Designing a minibinder for a clostridial Veg family protein

The target is a Veg family protein from Clostridia: MFSKSDIENFKKKLELMVGKTIIFRYNYNKTKVKKDGVIYEGVIENISSNVIVLRKNINGNIGLIESYTFVDILSGDMEIIDIY

The starting binder has 94 residues: GLSLFEKYAEEIKRDFGGEGDDAYYALLFLRNRGKNVPEELVEKVFKLYVKVLKKYRKNIKEIVDEFYDLYYNAKSPEEFFEANLSFFEKKAKQ

A model of the two together, with the target as the first chain:
Amino acid sequence: MFSKSDIENFKKKLELMVGKTIIFRYNYNKTKVKKDGVIYEGVIENISSNVIVLRKNINGNIGLIESYTFVDILSGDMEIIDIY
Amino acid sequence: GLSLFEKYAEEIKRDFGGEGDDAYYALLFLRNRGKNVPEELVEKVFKLYVKVLKKYRKNIKEIVDEFYDLYYNAKSPEEFFEANLSFFEKKAKQ
């Protein structure tokens, strides 16, 4: 389990990235087999006390707003590929 | 009709306004993890979540923090929803 200090330090780094595009892989089933995750793209819209909030880019007209915990990222369940 | 998520998201925005952003983001989190969870369990958890938030309006942050702690300890989406059901049932009775 990650400490509260580890989470807070990571949150501060992410706050500097609001507005940037993030490319990431995520497996919604919480399995250990990370290669089963799908690659997504989105814009970081907000950082709250417990989650990063993204607007996902979809081929088409509608971007969905979704949230991911900081622990998802630190554990590797949400694998950040790139931020730009 | 309104989707299950839209019904309860609208209720949170109406009752809490901008001060309820953390509550709204937690509901987004539930929607996002409920896709492979039995719909009846998802519906019960959404309903109780909103009920508990209204009851503990002055303590929303504490409720939301406990919600995420349940996620960190769950081994699957269904286990997460079952843990939330148990937690919120207790809070609703207190």

The site centres on the target's strand residues V51, V53 and E66 to T69, with nearby loops and the helical V71 and D72. The binder meets it mainly with helices 2 and 4. Nothing here is measured: all structures and effects on binding are computed. Each variant is compared with the reference, the best design so far.

Is predicted binding gained or reduced with Y72->N? Gained. On helix 4, the tyrosine rests against the target's V71. The smaller asparagine keeps that contact and adds a hydrogen bond to T69, which may explain the gain. This variant becomes the reference.

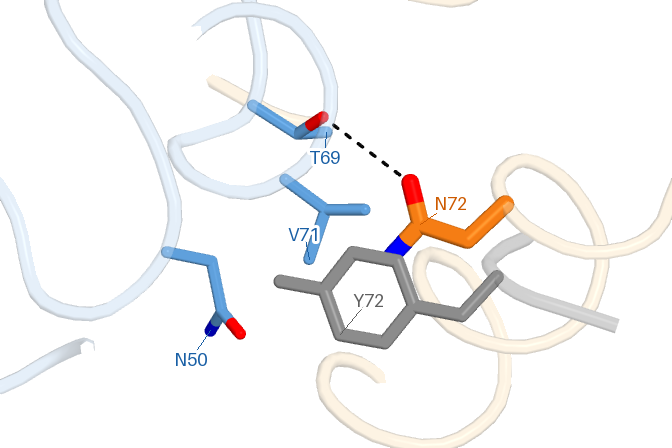
Y72->N, with the old side chain gray, the new one orange, and target N50, T69 and V71 blue. Only one of the repeated predictions is pictured each time, with dashes for its possible hydrogen bonds; the text counts only contacts that most of the models share.

With F29->A, is the modelled complex more or less stable? Less stable, so the reference stands. The helix 2 phenylalanine covers the target's S67 and T69. Alanine makes a backbone hydrogen bond to S67, but presumably cannot replace the ring's packing.

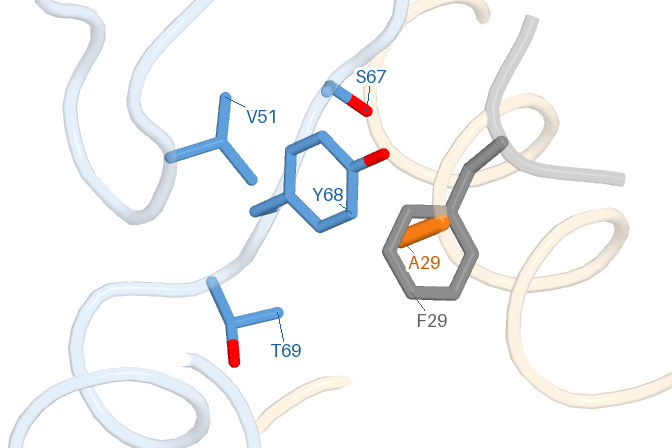
F29->A beside target S67 and T69.

Is the Y71->M variant predicted to bind worse than the reference? Yes, far worse. This helix 4 tyrosine hydrogen-bonds to the target's Y26 and D72. Methionine lacks a hydroxyl for that polar patch, a possible reason, though the variant has no reliable bound structure to inspect.

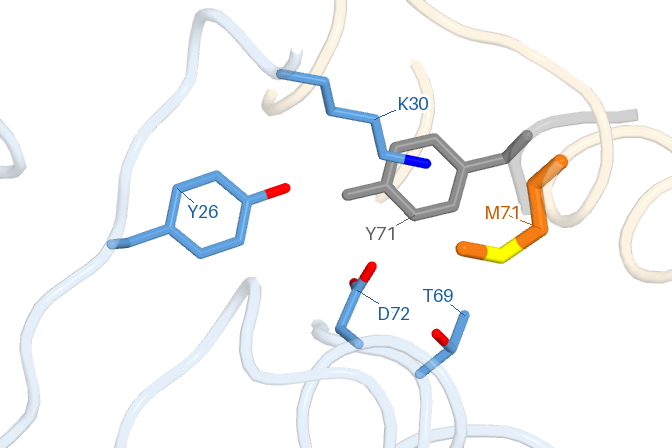
Y71->M beside target Y26, K30, T69 and D72.

Would L70->I with P77->S bind more weakly or more strongly? Probably neither: the prediction is about equal, and neither mutation is kept. Binder position 70 has no lasting target contact either way. On helix 5, proline's packing against the target's N29 gives way to a serine that grazes Y28.

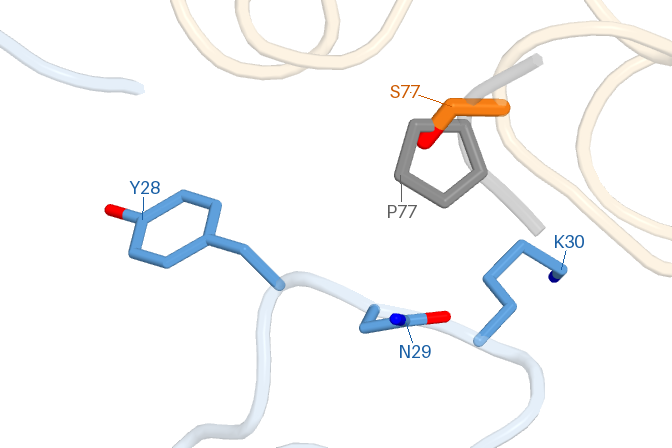
P77->S beside target Y28, N29 and K30.

Say we introduce N72->R: gain, loss, or no real change? A large predicted loss. Asparagine fits against the target's T69 and V71, while the arginine variant cannot be placed with confidence. A long, charged side chain may be too much for this spot.

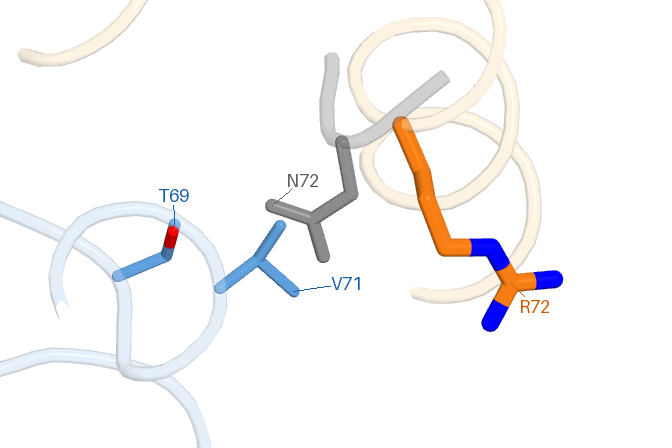
N72->R beside target T69 and V71.

True or false: Y68->V with S76->E costs predicted binding. True, a great deal, and no clear binding arrangement emerges. Y68 on helix 4 lies across the target's N50, V51 and T69, whereas the binder's loop residue S76 only brushes N29 and K30. Losing the ring is a plausible cause, but the mutations are not tested separately.

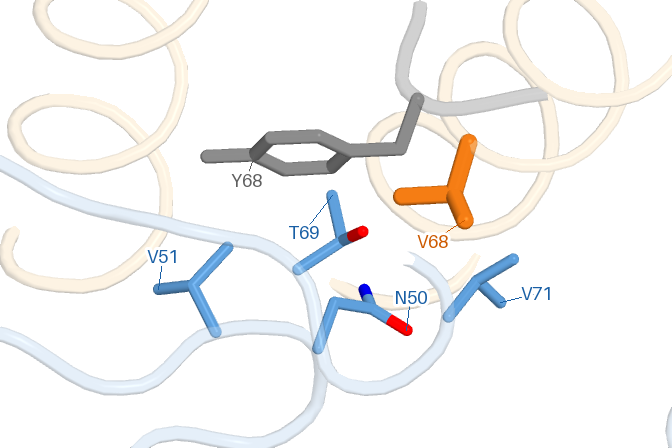
Y68->V beside target N50, V51 and T69.

Does F29->A with P77->N raise or reduce predicted binding? It raises it, and both mutations join the reference. Alanine again gives up most of the packing on the target's S67 and T69, but N77 trades proline's contact with N29 for a hydrogen bond to the target's Y28 backbone. Since F29->A alone does worse against the same reference, the asparagine appears responsible, at least alongside alanine.

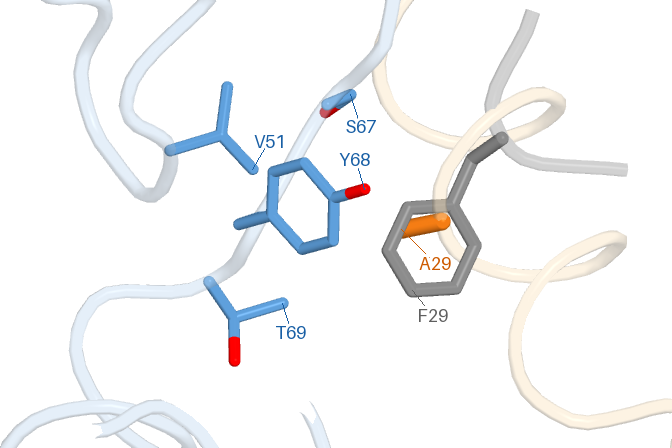
F29->A beside target V51, S67, Y68 and T69.

If L28->V and F67->L go in, is the complex expected to be more or less stable? More stable, and both are carried forward. On helix 2, leucine packs along the target's I65 to S67, while valine only skims E66 and S67. Binder position 67, on helix 4, makes no persistent target contact before or after. Elsewhere, the binder's Y25 and K35 gain packing while hydrogen bonds from D22 and Y25 disappear, so the contacts offer no clear explanation.

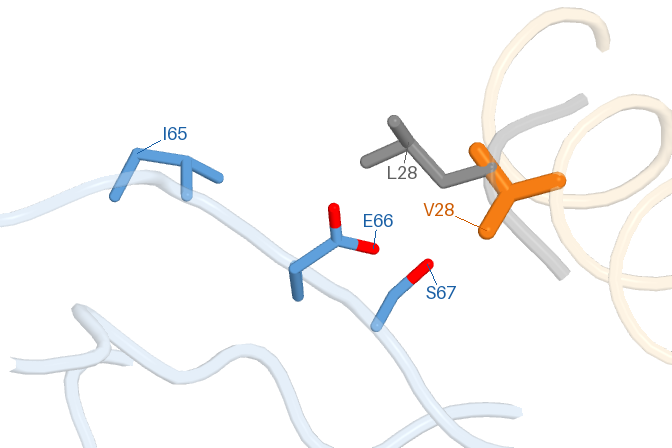
L28->V beside target I65, E66 and S67.

Is N36->S worse than the reference in predicted binding? No, it is about equivalent, and N36 stays. This binder loop position goes from hydrogen-bonding with the target's N29 to simply touching it, suggesting that the bond adds little.

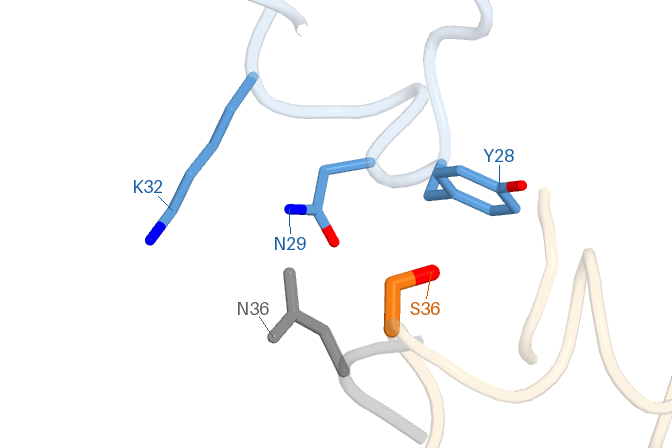
N36->S beside target Y28, N29 and K32.

Would Y71->N make modelled binding weaker or stronger? Probably neither, so tyrosine remains. Asparagine gives up the ring's packing and its hydrogen bonds to the target's Y26 and D72, but bonds to T69 instead. Given methionine's result in an earlier reference, hydrogen bonding may matter more here than bulk.

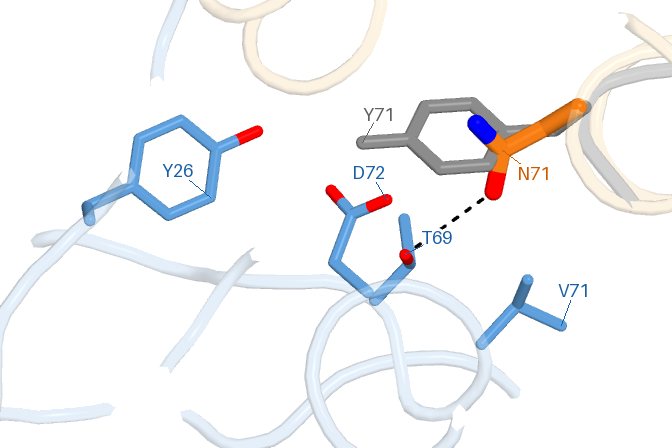
Y71->N beside target Y26, T69, V71 and D72.

Suppose we combine Y25->S and N72->L: gain, loss, or little change? A large computed loss. The binder shifts, and on helix 2 serine touches only the target's N50, where tyrosine covers S48, V51, V53 and S67. In the current reference, N72 hydrogen-bonds to the target's F2 backbone; leucine packs against F2 and V71 but cannot make that bond. Either mutation could be responsible.

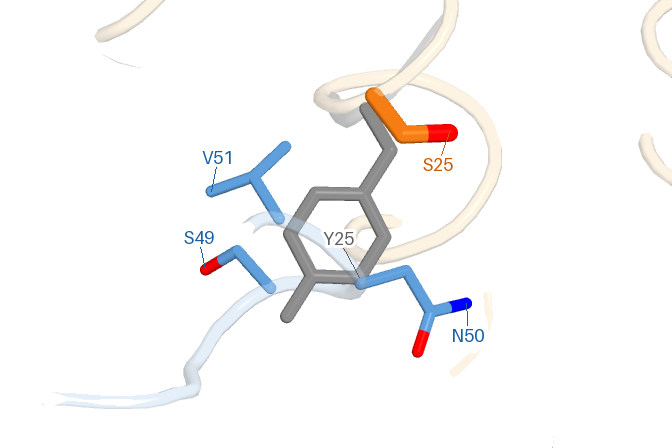
Y25->S near target S49, N50 and V51, with the old binder laid onto the new pose.

True or false: N32->Q is expected to weaken binding. True, and by a lot. On helix 2, asparagine nestles against the target's Y26 and Y28. Glutamine, a carbon longer, leaves Y26 and reaches E66, Y68 and the S67 backbone. The binder's R31 loses its salt bridge to E66 and its Y25 loses some packing, so the extra reach may unsettle the neighbours.

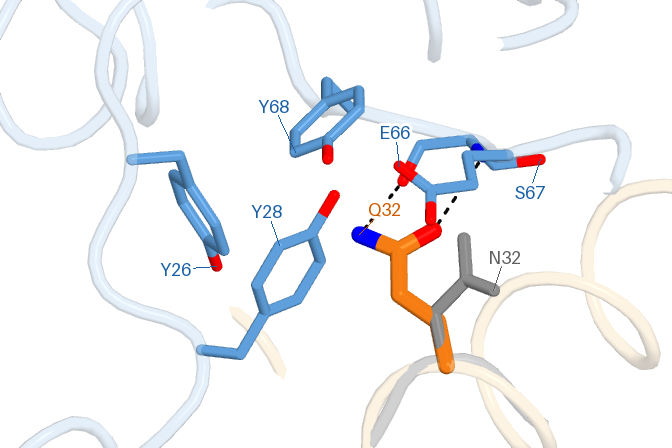
N32->Q near target Y26, Y28 and E66 to Y68, with the old binder laid onto the new pose.

Is computed binding gained or reduced with Y68->I and N72->H? Greatly reduced, with no dependable bound structure. The pair removes both the ring lying on the target's N50, V51 and T69 and the amide that bonds to its F2 backbone. Their shares of the loss cannot be separated.

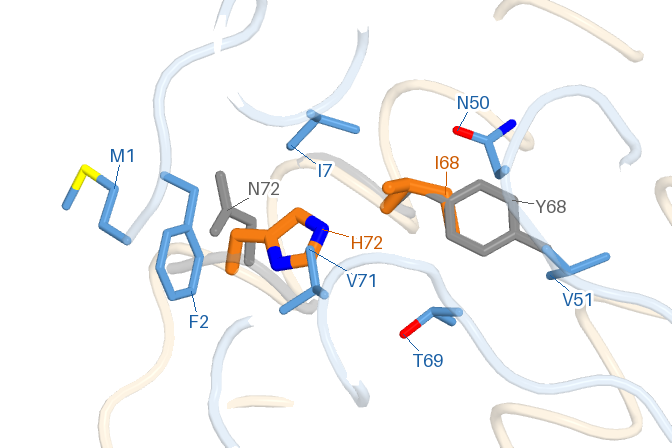
Y68->I and N72->H near target F2, N50, V51, T69 and V71, with the variant laid onto the earlier design's pose.

Does V28->H make the predicted complex more or less stable? Less stable. Histidine engages the target more than valine does, packing against E66 and hydrogen-bonding to S67. However, the binder's R33 loses its salt bridge to D72, and K35 loses touch with the target's N29. Those costs may outweigh the local gain.

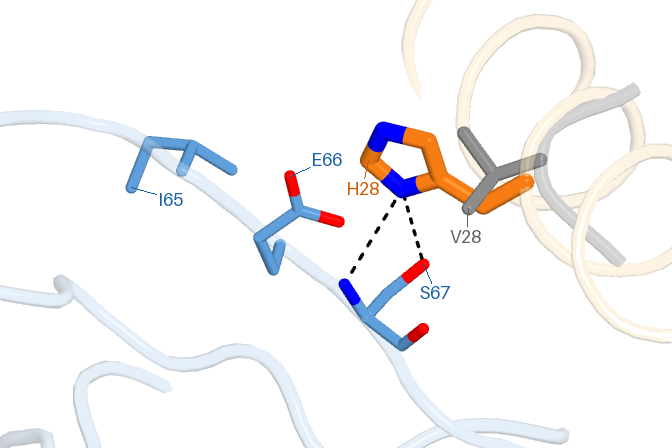
V28->H beside target I65, E66 and S67.

Is N36->D with N72->E expected to bind worse than the reference? Yes, much worse. Aspartate loses the hydrogen bond to the target's N29, and glutamate keeps V71 but loses M1 and the F2 backbone. Serine at 36 gives up the same N29 bond harmlessly, which points toward position 72, although either new negative charge could contribute.

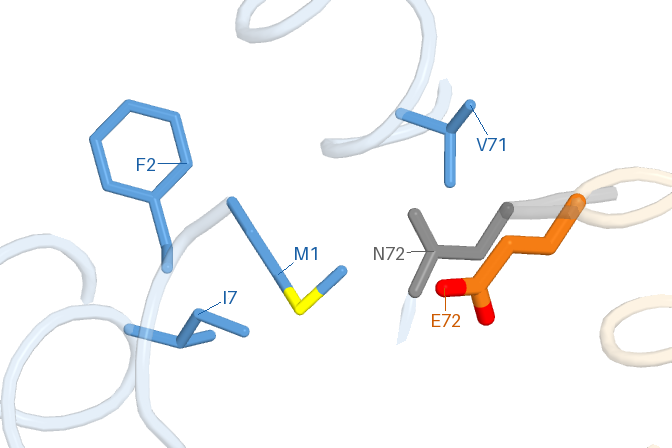
N72->E beside target M1, F2, I7 and V71.

Would Y71->H bind more weakly or more strongly? More weakly, by prediction. Histidine hydrogen-bonds to the target's T69 and D72 but loses tyrosine's bond to Y26. The tolerated asparagine loses that bond too, so these contacts do not explain the difference, and polarity alone seems insufficient.

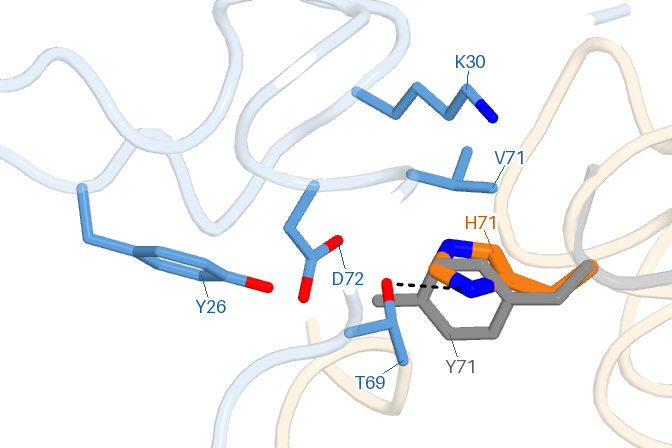
Y71->H beside target Y26, T69, V71 and D72.

Say we put in N72->F: gain, loss, or no real change? A large loss in modelled binding. The ring spreads over the target's F2, S3, K4, I7 and V71, but the F2 backbone bond goes, as does the bond from binder Y71 to target Y26. Broader packing apparently cannot stand in for a small, well-placed amide.

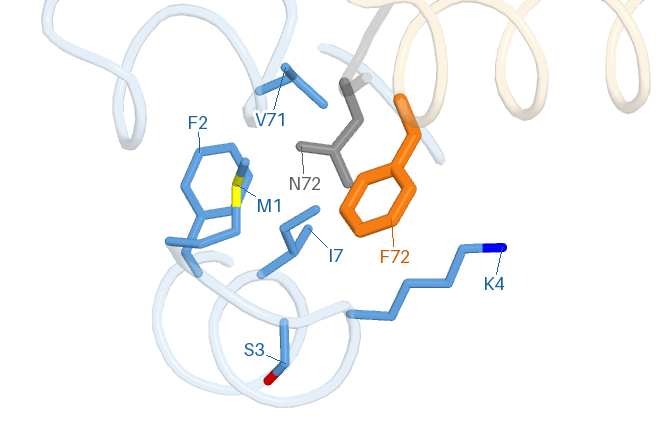
N72->F beside target F2, S3, K4, I7 and V71.

True or false: Y25->D with N77->D lowers predicted binding. True, sharply, and the variant finds no convincing placement. One aspartate replaces the ring on the target's V51 and V53, and the other replaces the amide bonded to its Y28 backbone. A negative charge could be unwelcome in either place.

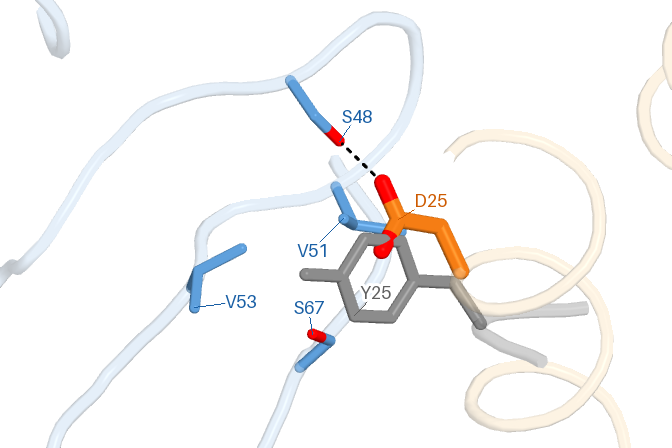
Y25->D beside target S48, V51, V53 and S67.

Is predicted binding gained or reduced with Y25->D alone? Greatly reduced, again without a reliable placement, so this mutation is damaging by itself. A short, charged side chain is probably a poor substitute for a broad ring over the target's nonpolar V51 and V53.

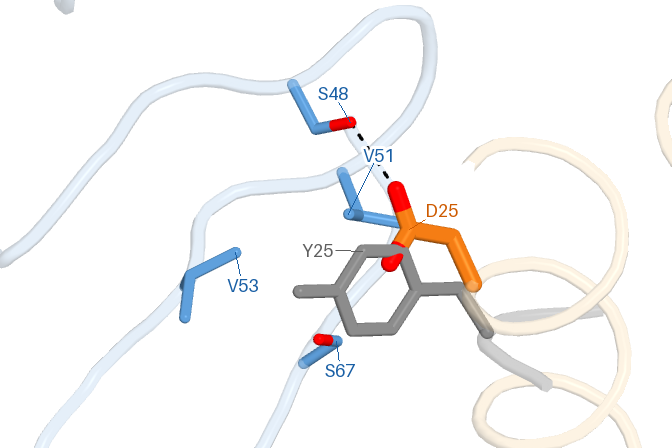
Y25->D with target S48, V51, V53 and S67 around it.

The best design carries L28->V, F29->A, F67->L, Y72->N and P77->N. It has a confidently modelled interface and is predicted to bind far better than the start: GLSLFEKYAEEIKRDFGGEGDDAYYALVALRNRGKNVPEELVEKVFKLYVKVLKKYRKNIKEIVDELYDLYNNAKSNEEFFEANLSFFEKKAKQ

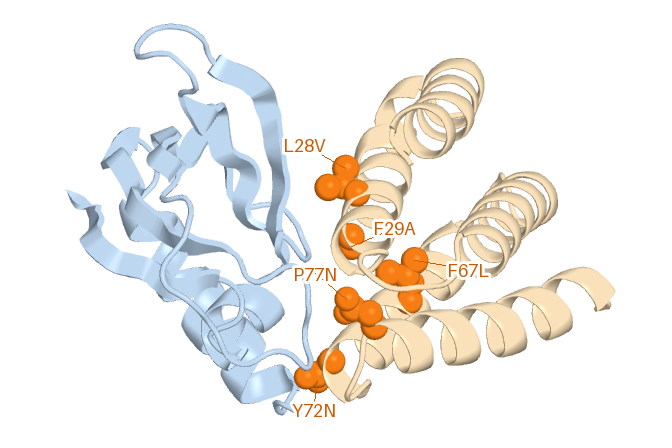
The final complex, with the target pale blue, the binder pale orange, and side chains that differ from the start as orange spheres.

The predictions favor a binder with tyrosines at 25 and 68, covering the target's surface around V51, V53 and T69. The evidence is firmer for Y25, since Y68 changes only in paired mutations. They also favor compact asparagines: at 72 against the target's V71 and F2 backbone, at 77 reaching the Y28 backbone, and at 32 beside Y26 and Y28. Binder position 71 accepts tyrosine or asparagine, while R31 and R33, never varied, form salt bridges with the target's E66 and D72. Small residues at binder positions 28 and 29 do well alongside their partner mutations.

On the binder, the predictions argue against aspartate at 25, glutamine at 32, histidine at 28, methionine or histidine at 71, and bulky or charged side chains at 72. At 28, 32 and 72, a larger side chain can touch more of this target and still be predicted to bind worse.